Nanobody design against a YlbF family regulator

The nanobody covers a largely helical surface of a YlbF family regulator from Clostridiaceae, where phenylalanines and other hydrophobic side chains lie among glutamines and serines, with a short loop at one edge. All structures and binding effects described here are predicted by computation, and none is an experimental result.

Target sequence: MSVQQTARALVRDIKSTKEFAELKRAKADIEKYKDLKEEIERFQRKQMEIFSGNRSKRESERLAAQLDQEFKSFSRNPQVNRFIRAGKNFNNMMSKLYKEINNQLDSELK

Starting nanobody: QVQLQESGGGLVQAGGSLRLSCAASGTIFSSDMYGWYRQAPGKEREFVATISGSGSTKYADSVKGRFTISRDNAKNTVYLQMNSLKPEDTAVYYCAVAKRSPYSIGKNETYWGQGTQVTVSS

Here is the predicted structure of the unmutated complex.
């Protein structure tokens, strides 16, 4: 059995998990609300921009604090809270998979 | 708790090369974005280079063509290859990571290493 065949089977199994199904549902709920979707996308762009730019320490701290407040405000919305939780659960599952793969490879290549 | 440990700094003559390493531990994954920053005495910390989970890179103008950022996801390590070093490159170099939530959103999380000194003598 090829590595590609096994990888496709793994992805199929990932897509059948309750974590993936809940993430899909939570994402679909968000997308019903165009203003909310746009706000989330703007927030994600801000996160990326703060990391990759030159700024004074004071300005960087101010923008980080602003993002923390925006995130707290977001998380009070039930649809967004569901989306955050679903994403966290799915990312935790994926994180465990990546860890297991790395551990198995490291044990053989060390 | 995310931990970053830099190494590879030192004293080098102008025109020389150094390779910095940043070993990451504590929930660092291939989706996270890494960067190198530097701070010279009496100056603000400045951006040097970033690399995304997909391998996309960005460089400060002052280092383009001389510095190369790379990552080895199997070793959870990020590198900065520094060639054609100049005295102006003298600084403490910091590794940083921005955690990502690739399928959703998450709070803003940036973690920094302790830094490694690079000194470029004339």
């Amino acid at each position: 059995m090829s590595v590609q065949q096994t990888a496709r089977a793994l992805v199929r199994d990932i897509k059948s998990t309750k974590e993936f199904a809940e993430l899909k549902r939570a994402k679909a709920d968000i997308e019903k609300y165009k203003d909310l979707k746009e706000e989330i996308e703007r927030f994600q762009r801000k996160q990326m921009e703060i990391f990759s730019g030159n700024r004074s320490k004071r300005e960087s701290e101010r923008l980080a604090a602003q993002l923390d407040q925006e995130f707290k405000s977001f998380s009070r919305n039930p649809q967004v809270n569901r989306f955050i939780r679903a994403g966290k659960n799915f990312n935790n599952m994926m994180s465990k998979l990546y860890k297991e793969i790395n551990n198995q490879l490291d044990s053989e290549l060390k | 708790q995310v931990q970053l440990q830099e190494s590879g700094g030192g004293l080098v003559q102008a025109g020389g090369s150094l390779r910095l390493s940043c070993a990451a531990s504590g929930t660092i994954f291939s989706s996270d974005m890494y960067g190198w920053y530097r701070q010279a005495p009496g100056k603000e910390r400045e951006f040097v280079a970033t690399i995304s989970g997909s391998g996309s890179t960005k460089y400060a103008d002052s280092v383009k063509g001389r510095f190369t950022i790379s990552r080895d996801n199997a070793k959870n390590t990020v590198y900065l290859q520094m060639n054609s070093l100049k005295p102006e490159d003298t600084a403490v170099y910091y590794c940083a990571v921005a955690k990502r939530s690739p399928y959703s959103i998450g709070k803003n999380e940036t973690y920094w290493g302790q830094g490694t000194q690079v000194t470029v003598s004339s």

Residues are numbered sequentially along each chain, not by an antibody scheme. At the start, the binder's Met33, Thr50, Ala96, Ala98 and Thr110 gather around target Phe51. The middle of CDR3 reaches target Phe71, Phe83 and Phe90, while framework residues meet the target loop at Asn54 and Ser56. Each candidate is made from the running best and compared with it.

The first candidate combines A98L and S104T in CDR3. Ala98 rests against target Phe51, while Ser104 touches target Phe83 and hydrogen-bonds to its backbone and to Gln44. Predicted affinity increases, and both mutations are carried forward. Leu98 reaches target Gln47 and Met48 as well as Phe51. Thr104 keeps the bond to Phe83 and adds contact with target Gly87, although binder Gly106 loses a backbone bond to Gln47. Both larger side chains probably fill spare room, but their contributions cannot be separated.

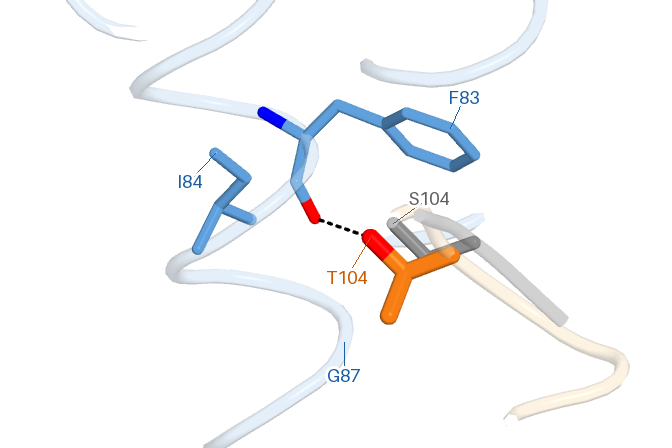
S104T beside target Phe83, Ile84 and Gly87, with the old side chain gray, the new one orange and target residues blue. Here and below, any dashes link polar atoms that lie close in one sampled model; the text counts only contacts that most of the models share.

Next come R100I and I105V. Arg100 lies against target Met48, and Ile105 sits in a hydrophobic pocket of target Ile40, Phe43, Phe74, Phe83 and Ile84. The pair increases predicted affinity and joins the running best. Ile100 only grazes Met48, and Val105 keeps all those pocket contacts except Phe83. Binder Asn108 gains contact with target Gln47, while binder Phe47 loses a backbone bond to target Asn54. These contacts do not readily explain the gain.

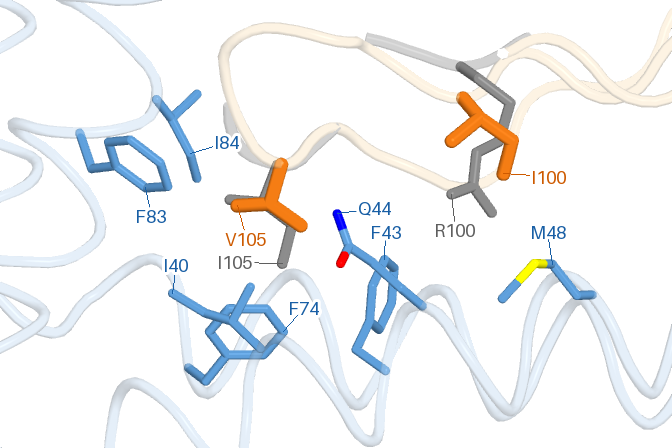
I105V and R100I with target Ile40, Phe43, Met48, Phe74, Phe83 and Ile84.

T110S removes a methyl group from a CDR3 threonine that touches target Phe51. Predicted affinity decreases sharply. The nanobody adopts a different pose, in which Ser110 contacts target Met48 and hydrogen-bonds to its backbone. Since serine retains the hydroxyl, the methyl group probably helps seat the binder against the Phe51 ring.

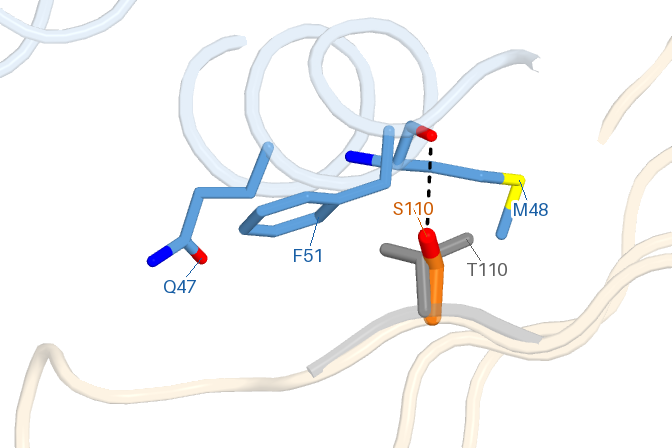
T110S with target Gln47, Met48 and Phe51.

L98V shortens the leucine that spans target Gln47, Met48 and Phe51. The result is a large decrease in predicted affinity. The binder sits differently, with Val98 touching target Gln44 and Met48 but not Phe51. Valine may be too short to bridge the patch as leucine does.

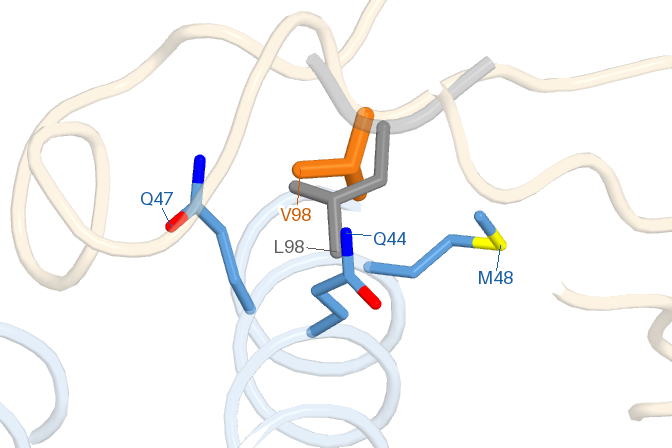
L98V with target Gln44, Gln47 and Met48.

L98I replaces the same leucine, again lying across target Gln47, Met48 and Phe51, with its isomer. Predicted affinity decreases steeply. Ile98 meets target Gln44, Gln47 and Met48 in a different pose and misses Phe51. Size and hydrophobicity are essentially unchanged, so shape is the likely cause: isoleucine, like valine, branches next to the backbone, whereas leucine branches one carbon farther out.

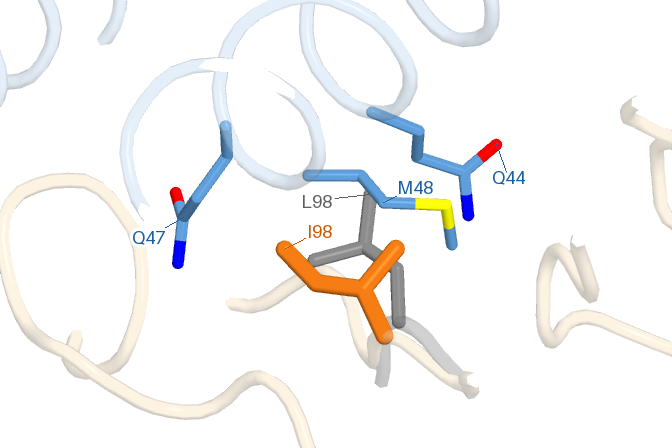
L98I with target Gln44, Gln47 and Met48.

S101P changes a CDR3 serine that has no consistent contact with the target. Predicted affinity increases, making this candidate the running best. Pro101 only brushes target Asn91, but binder Glu44 and Phe47 regain hydrogen bonds to target Lys57 and Asn54, respectively. Binder Val105 also picks up target Gln44, while binder Asn108 stops packing against target Gln47. Proline restricts the backbone, so it may help by holding CDR3 in a suitable shape.

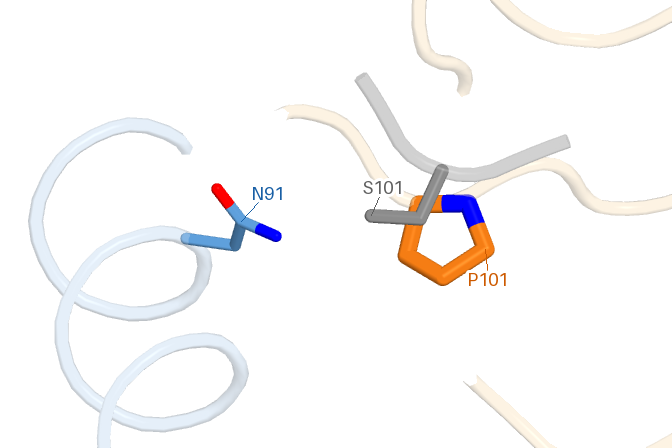
S101P with target Asn91.

G35W in CDR1 is paired with L98F. Gly35 lies just within reach of target Phe51, which Leu98 covers along with Gln47 and Met48. Predicted affinity decreases greatly, and no reliable bound arrangement emerges. Two added rings may overcrowd the space around Phe51, though there are no contacts to confirm this.

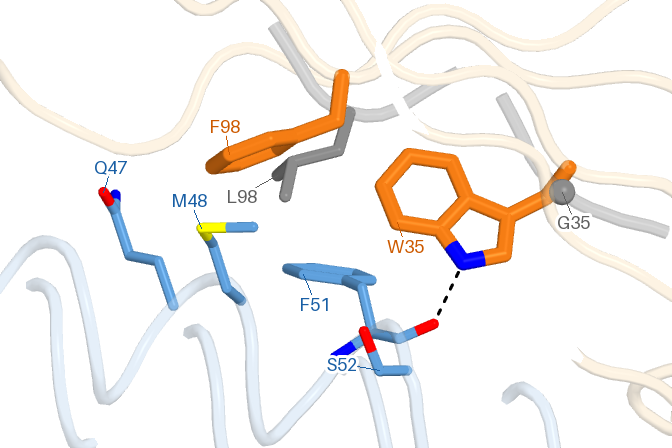
L98F and G35W with target Gln47, Met48, Phe51 and Ser52.

V105H puts histidine where valine contacts target Ile40, Phe43, Gln44, Phe74, Phe83 and Ile84. A large decrease in predicted affinity follows. His105 lies outside the pocket against target Lys88, the pose shifts, and binder Glu44 loses target Ser56 and Lys57. The mostly nonpolar pocket probably cannot accommodate a larger, polar ring.

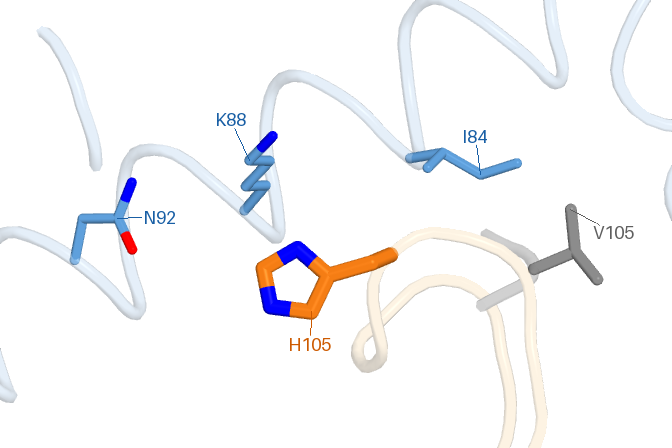
V105H with target Ile84, Lys88 and Asn92.

Another candidate carries Y103L and G106Q. Tyr103 leans on target Phe90, and Gly106 skims target Phe43, Gln47 and Phe71. Predicted affinity decreases. Leu103 touches target Leu23 and Phe90, while Gln106 makes the same faint contacts as glycine. The contacts leave the loss unexplained, though the aromatic ring or glycine's backbone freedom may matter.

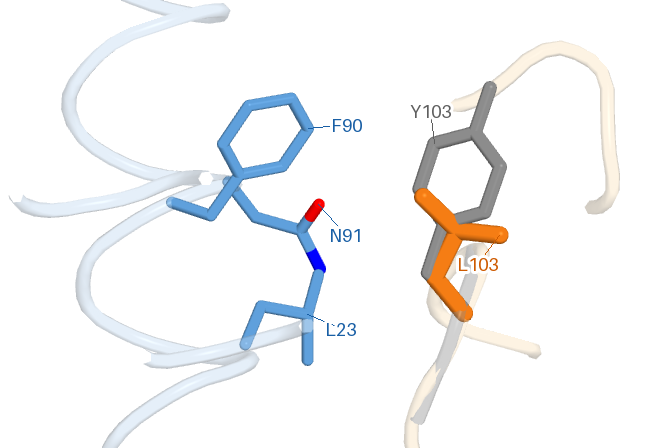
Y103L with target Leu23, Phe90 and Asn91.

L98S and P101A alter the leucine on target Gln47, Met48 and Phe51 and the proline near target Asn91. Together they decrease predicted affinity sharply. The pose shifts and Ser98 has no lasting target contact, while Ala101 still grazes Asn91. Lost hydrophobic packing is a plausible cause, and a looser CDR3 could add to it.

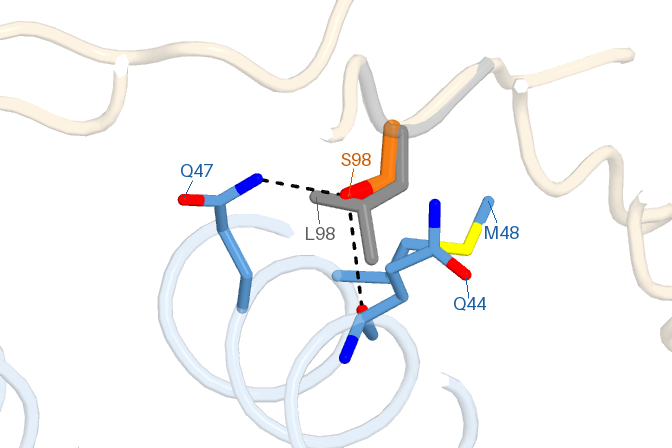
L98S with target Gln44, Gln47 and Met48.

T50Q and T104M replace two threonines. Thr50 in CDR2 touches target Phe51 and hydrogen-bonds to Ser52, while Thr104 fits against target Phe83 and Gly87 and bonds to Gln44 and the Phe83 backbone. Predicted affinity decreases by a wide margin, and the binder cannot be placed with confidence. Either site may need a short hydroxyl-bearing side chain to let the two chains approach closely.

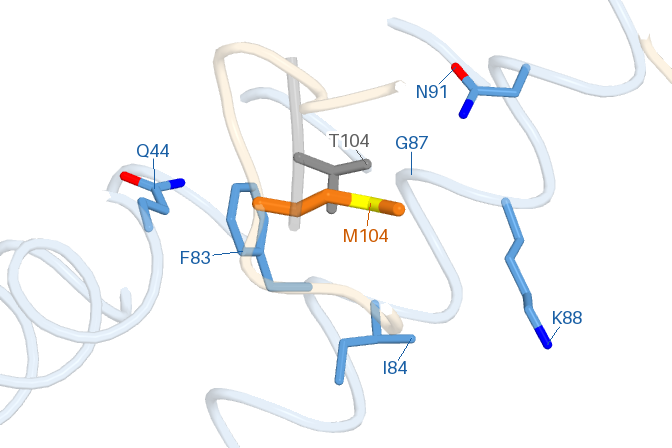
T104M with target Gln44, Phe83, Ile84, Gly87, Lys88 and Asn91.

P102Y is combined with G106N. Pro102 contacts target Asn91 and bonds to it through the backbone, and Gly106 lightly touches target Phe43, Gln47 and Phe71. There is a decrease in predicted affinity. Tyr102 keeps the Asn91 interactions and adds target Met94 and Tyr98, while Asn106 makes only marginal contacts and binder Phe47 loses its bond to target Asn54. Replacing a proline and a glycine may cost more in loop shape than the added packing repays.

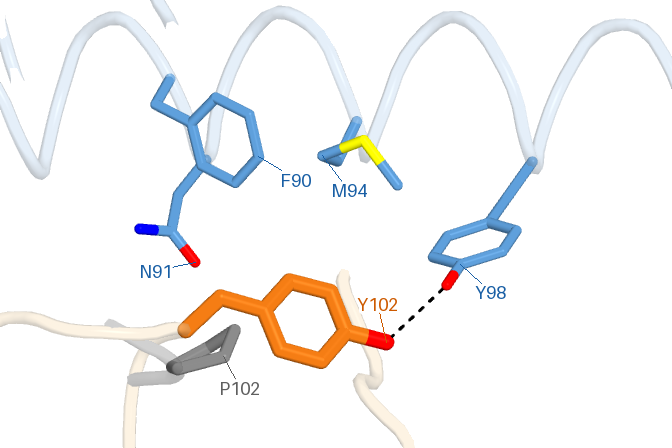
P102Y with target Phe90, Asn91, Met94 and Tyr98.

L98D and G106M change the leucine over target Gln47, Met48 and Phe51 and the glycine near target Phe43, Gln47 and Phe71. Predicted affinity decreases heavily. Asp98 retains only Phe51. Met106 reaches target Lys88 and makes a backbone bond to Gln47, and binder Lys107 forms a salt bridge with target Asp68. Placing a charge against a hydrophobic patch may outweigh these additions.

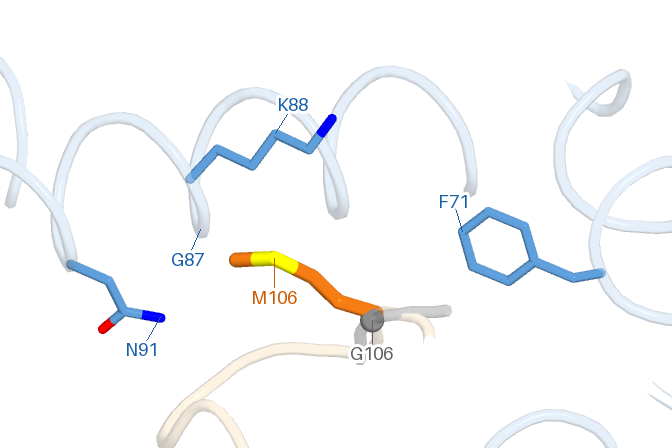
G106M with target Phe71, Gly87, Lys88 and Asn91.

L98H and V105M act on the leucine beside target Met48 and Phe51 and the valine in the pocket around target Phe43 and Phe74. This candidate shows a large decrease in predicted affinity and yields no dependable pose. A polar ring at 98 or a longer chain at 105 could each spoil a close fit.

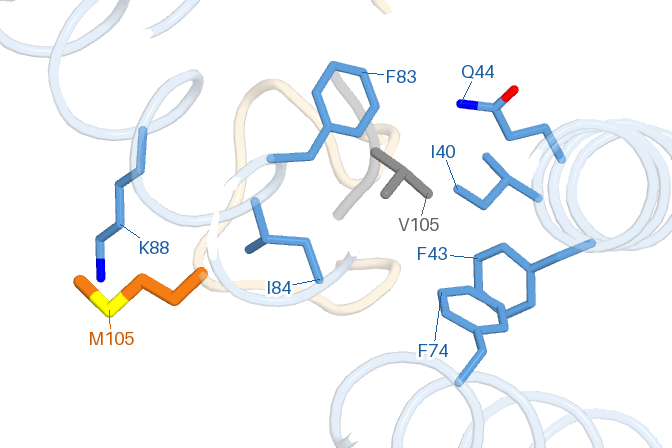
V105M with target Ile40, Phe43, Phe74, Phe83 and Ile84.

Y34H exchanges a CDR1 tyrosine in glancing contact with target Phe51. Predicted affinity is essentially unchanged, and the running best keeps tyrosine. His34 touches Phe51 just as lightly, suggesting that this side chain contributes little to the interface.

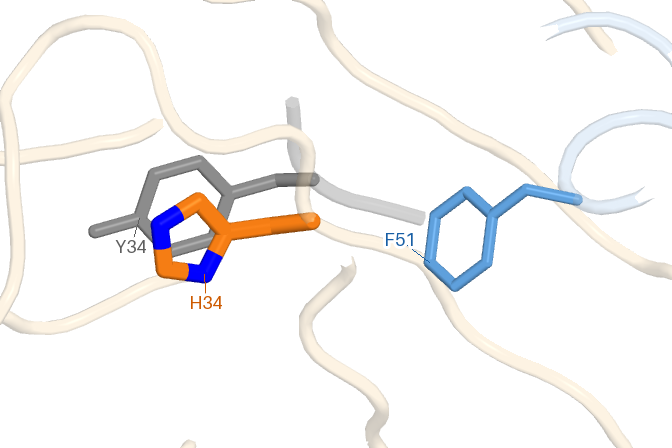
Y34H with target Phe51.

I100L and Y103R affect residues that rest on target Met48 and Phe90, respectively, in the running best. Predicted affinity decreases strongly. The binder takes a different pose in which neither new side chain holds a contact. Arginine is probably a poor substitute for a ring against Phe90, but the altered branching at 100 may also contribute.

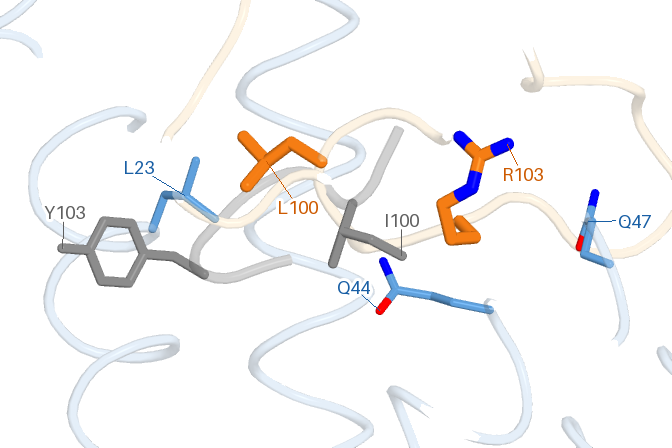
Y103R and I100L with target Leu23, Gln44 and Gln47.

P101L and G106W enlarge the proline near target Asn91 and the glycine near target Phe43, Gln47 and Phe71. The decrease in predicted affinity is large. Leu101 contacts target Lys88 and Asn91, and Trp106 contacts target Phe71, Ile84 and Lys88. However, binder Phe29, Glu44 and Leu98 lose interactions with target Asn91, Lys57 and Gln47, respectively. The added bulk may disturb the loop and the seating of the wider interface.

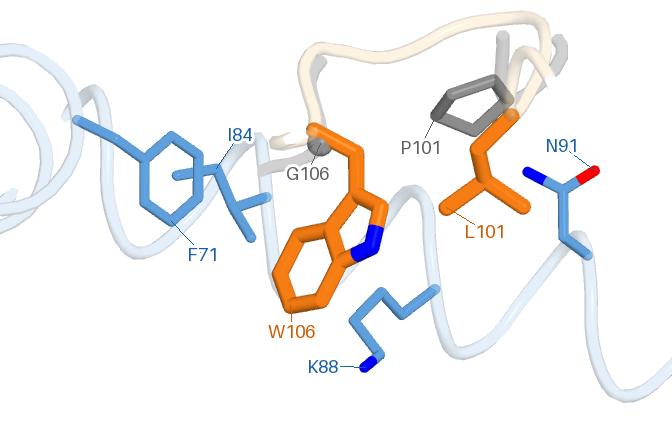
G106W and P101L with target Phe71, Ile84, Lys88 and Asn91.

The best design overall is the S101P candidate, which also carries A98L, R100I, S104T and I105V. Its predicted affinity is far higher than that of the starting nanobody, and its interface is modelled with confidence.

Final nanobody: QVQLQESGGGLVQAGGSLRLSCAASGTIFSSDMYGWYRQAPGKEREFVATISGSGSTKYADSVKGRFTISRDNAKNTVYLQMNSLKPEDTAVYYCAVLKIPPYTVGKNETYWGQGTQVTVSS

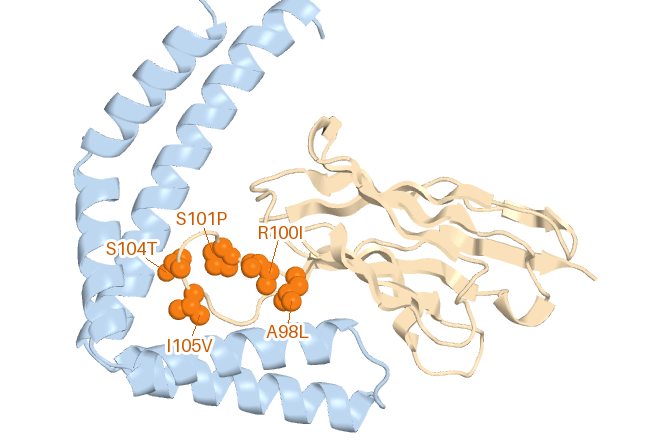
The final complex, with the target pale blue, the binder pale orange and side chains that differ from the start as orange spheres.

The predictions favor a binder that fits two hydrophobic sites closely. Around target Met48 and Phe51, they favor leucine at binder position 98 and threonine at 110, both supported by single mutations, alongside Met33, Ala96 and Ile100. In the pocket lined by target Ile40, Phe43, Phe74 and Ile84, they favor a compact aliphatic residue such as valine at 105. Proline is preferred at binder position 101, probably for loop shape.

Paired mutations suggest, less firmly, keeping the binder's hydrogen-bonding Thr50 and Thr104, its Pro102 and Gly106, and an aromatic residue at 103 against target Phe90. The predictions disfavor polar, charged or beta-branched residues at 98, histidine at 105 and bulky additions around target Phe51. Extra contacts from larger CDR3 side chains do not by themselves increase predicted affinity.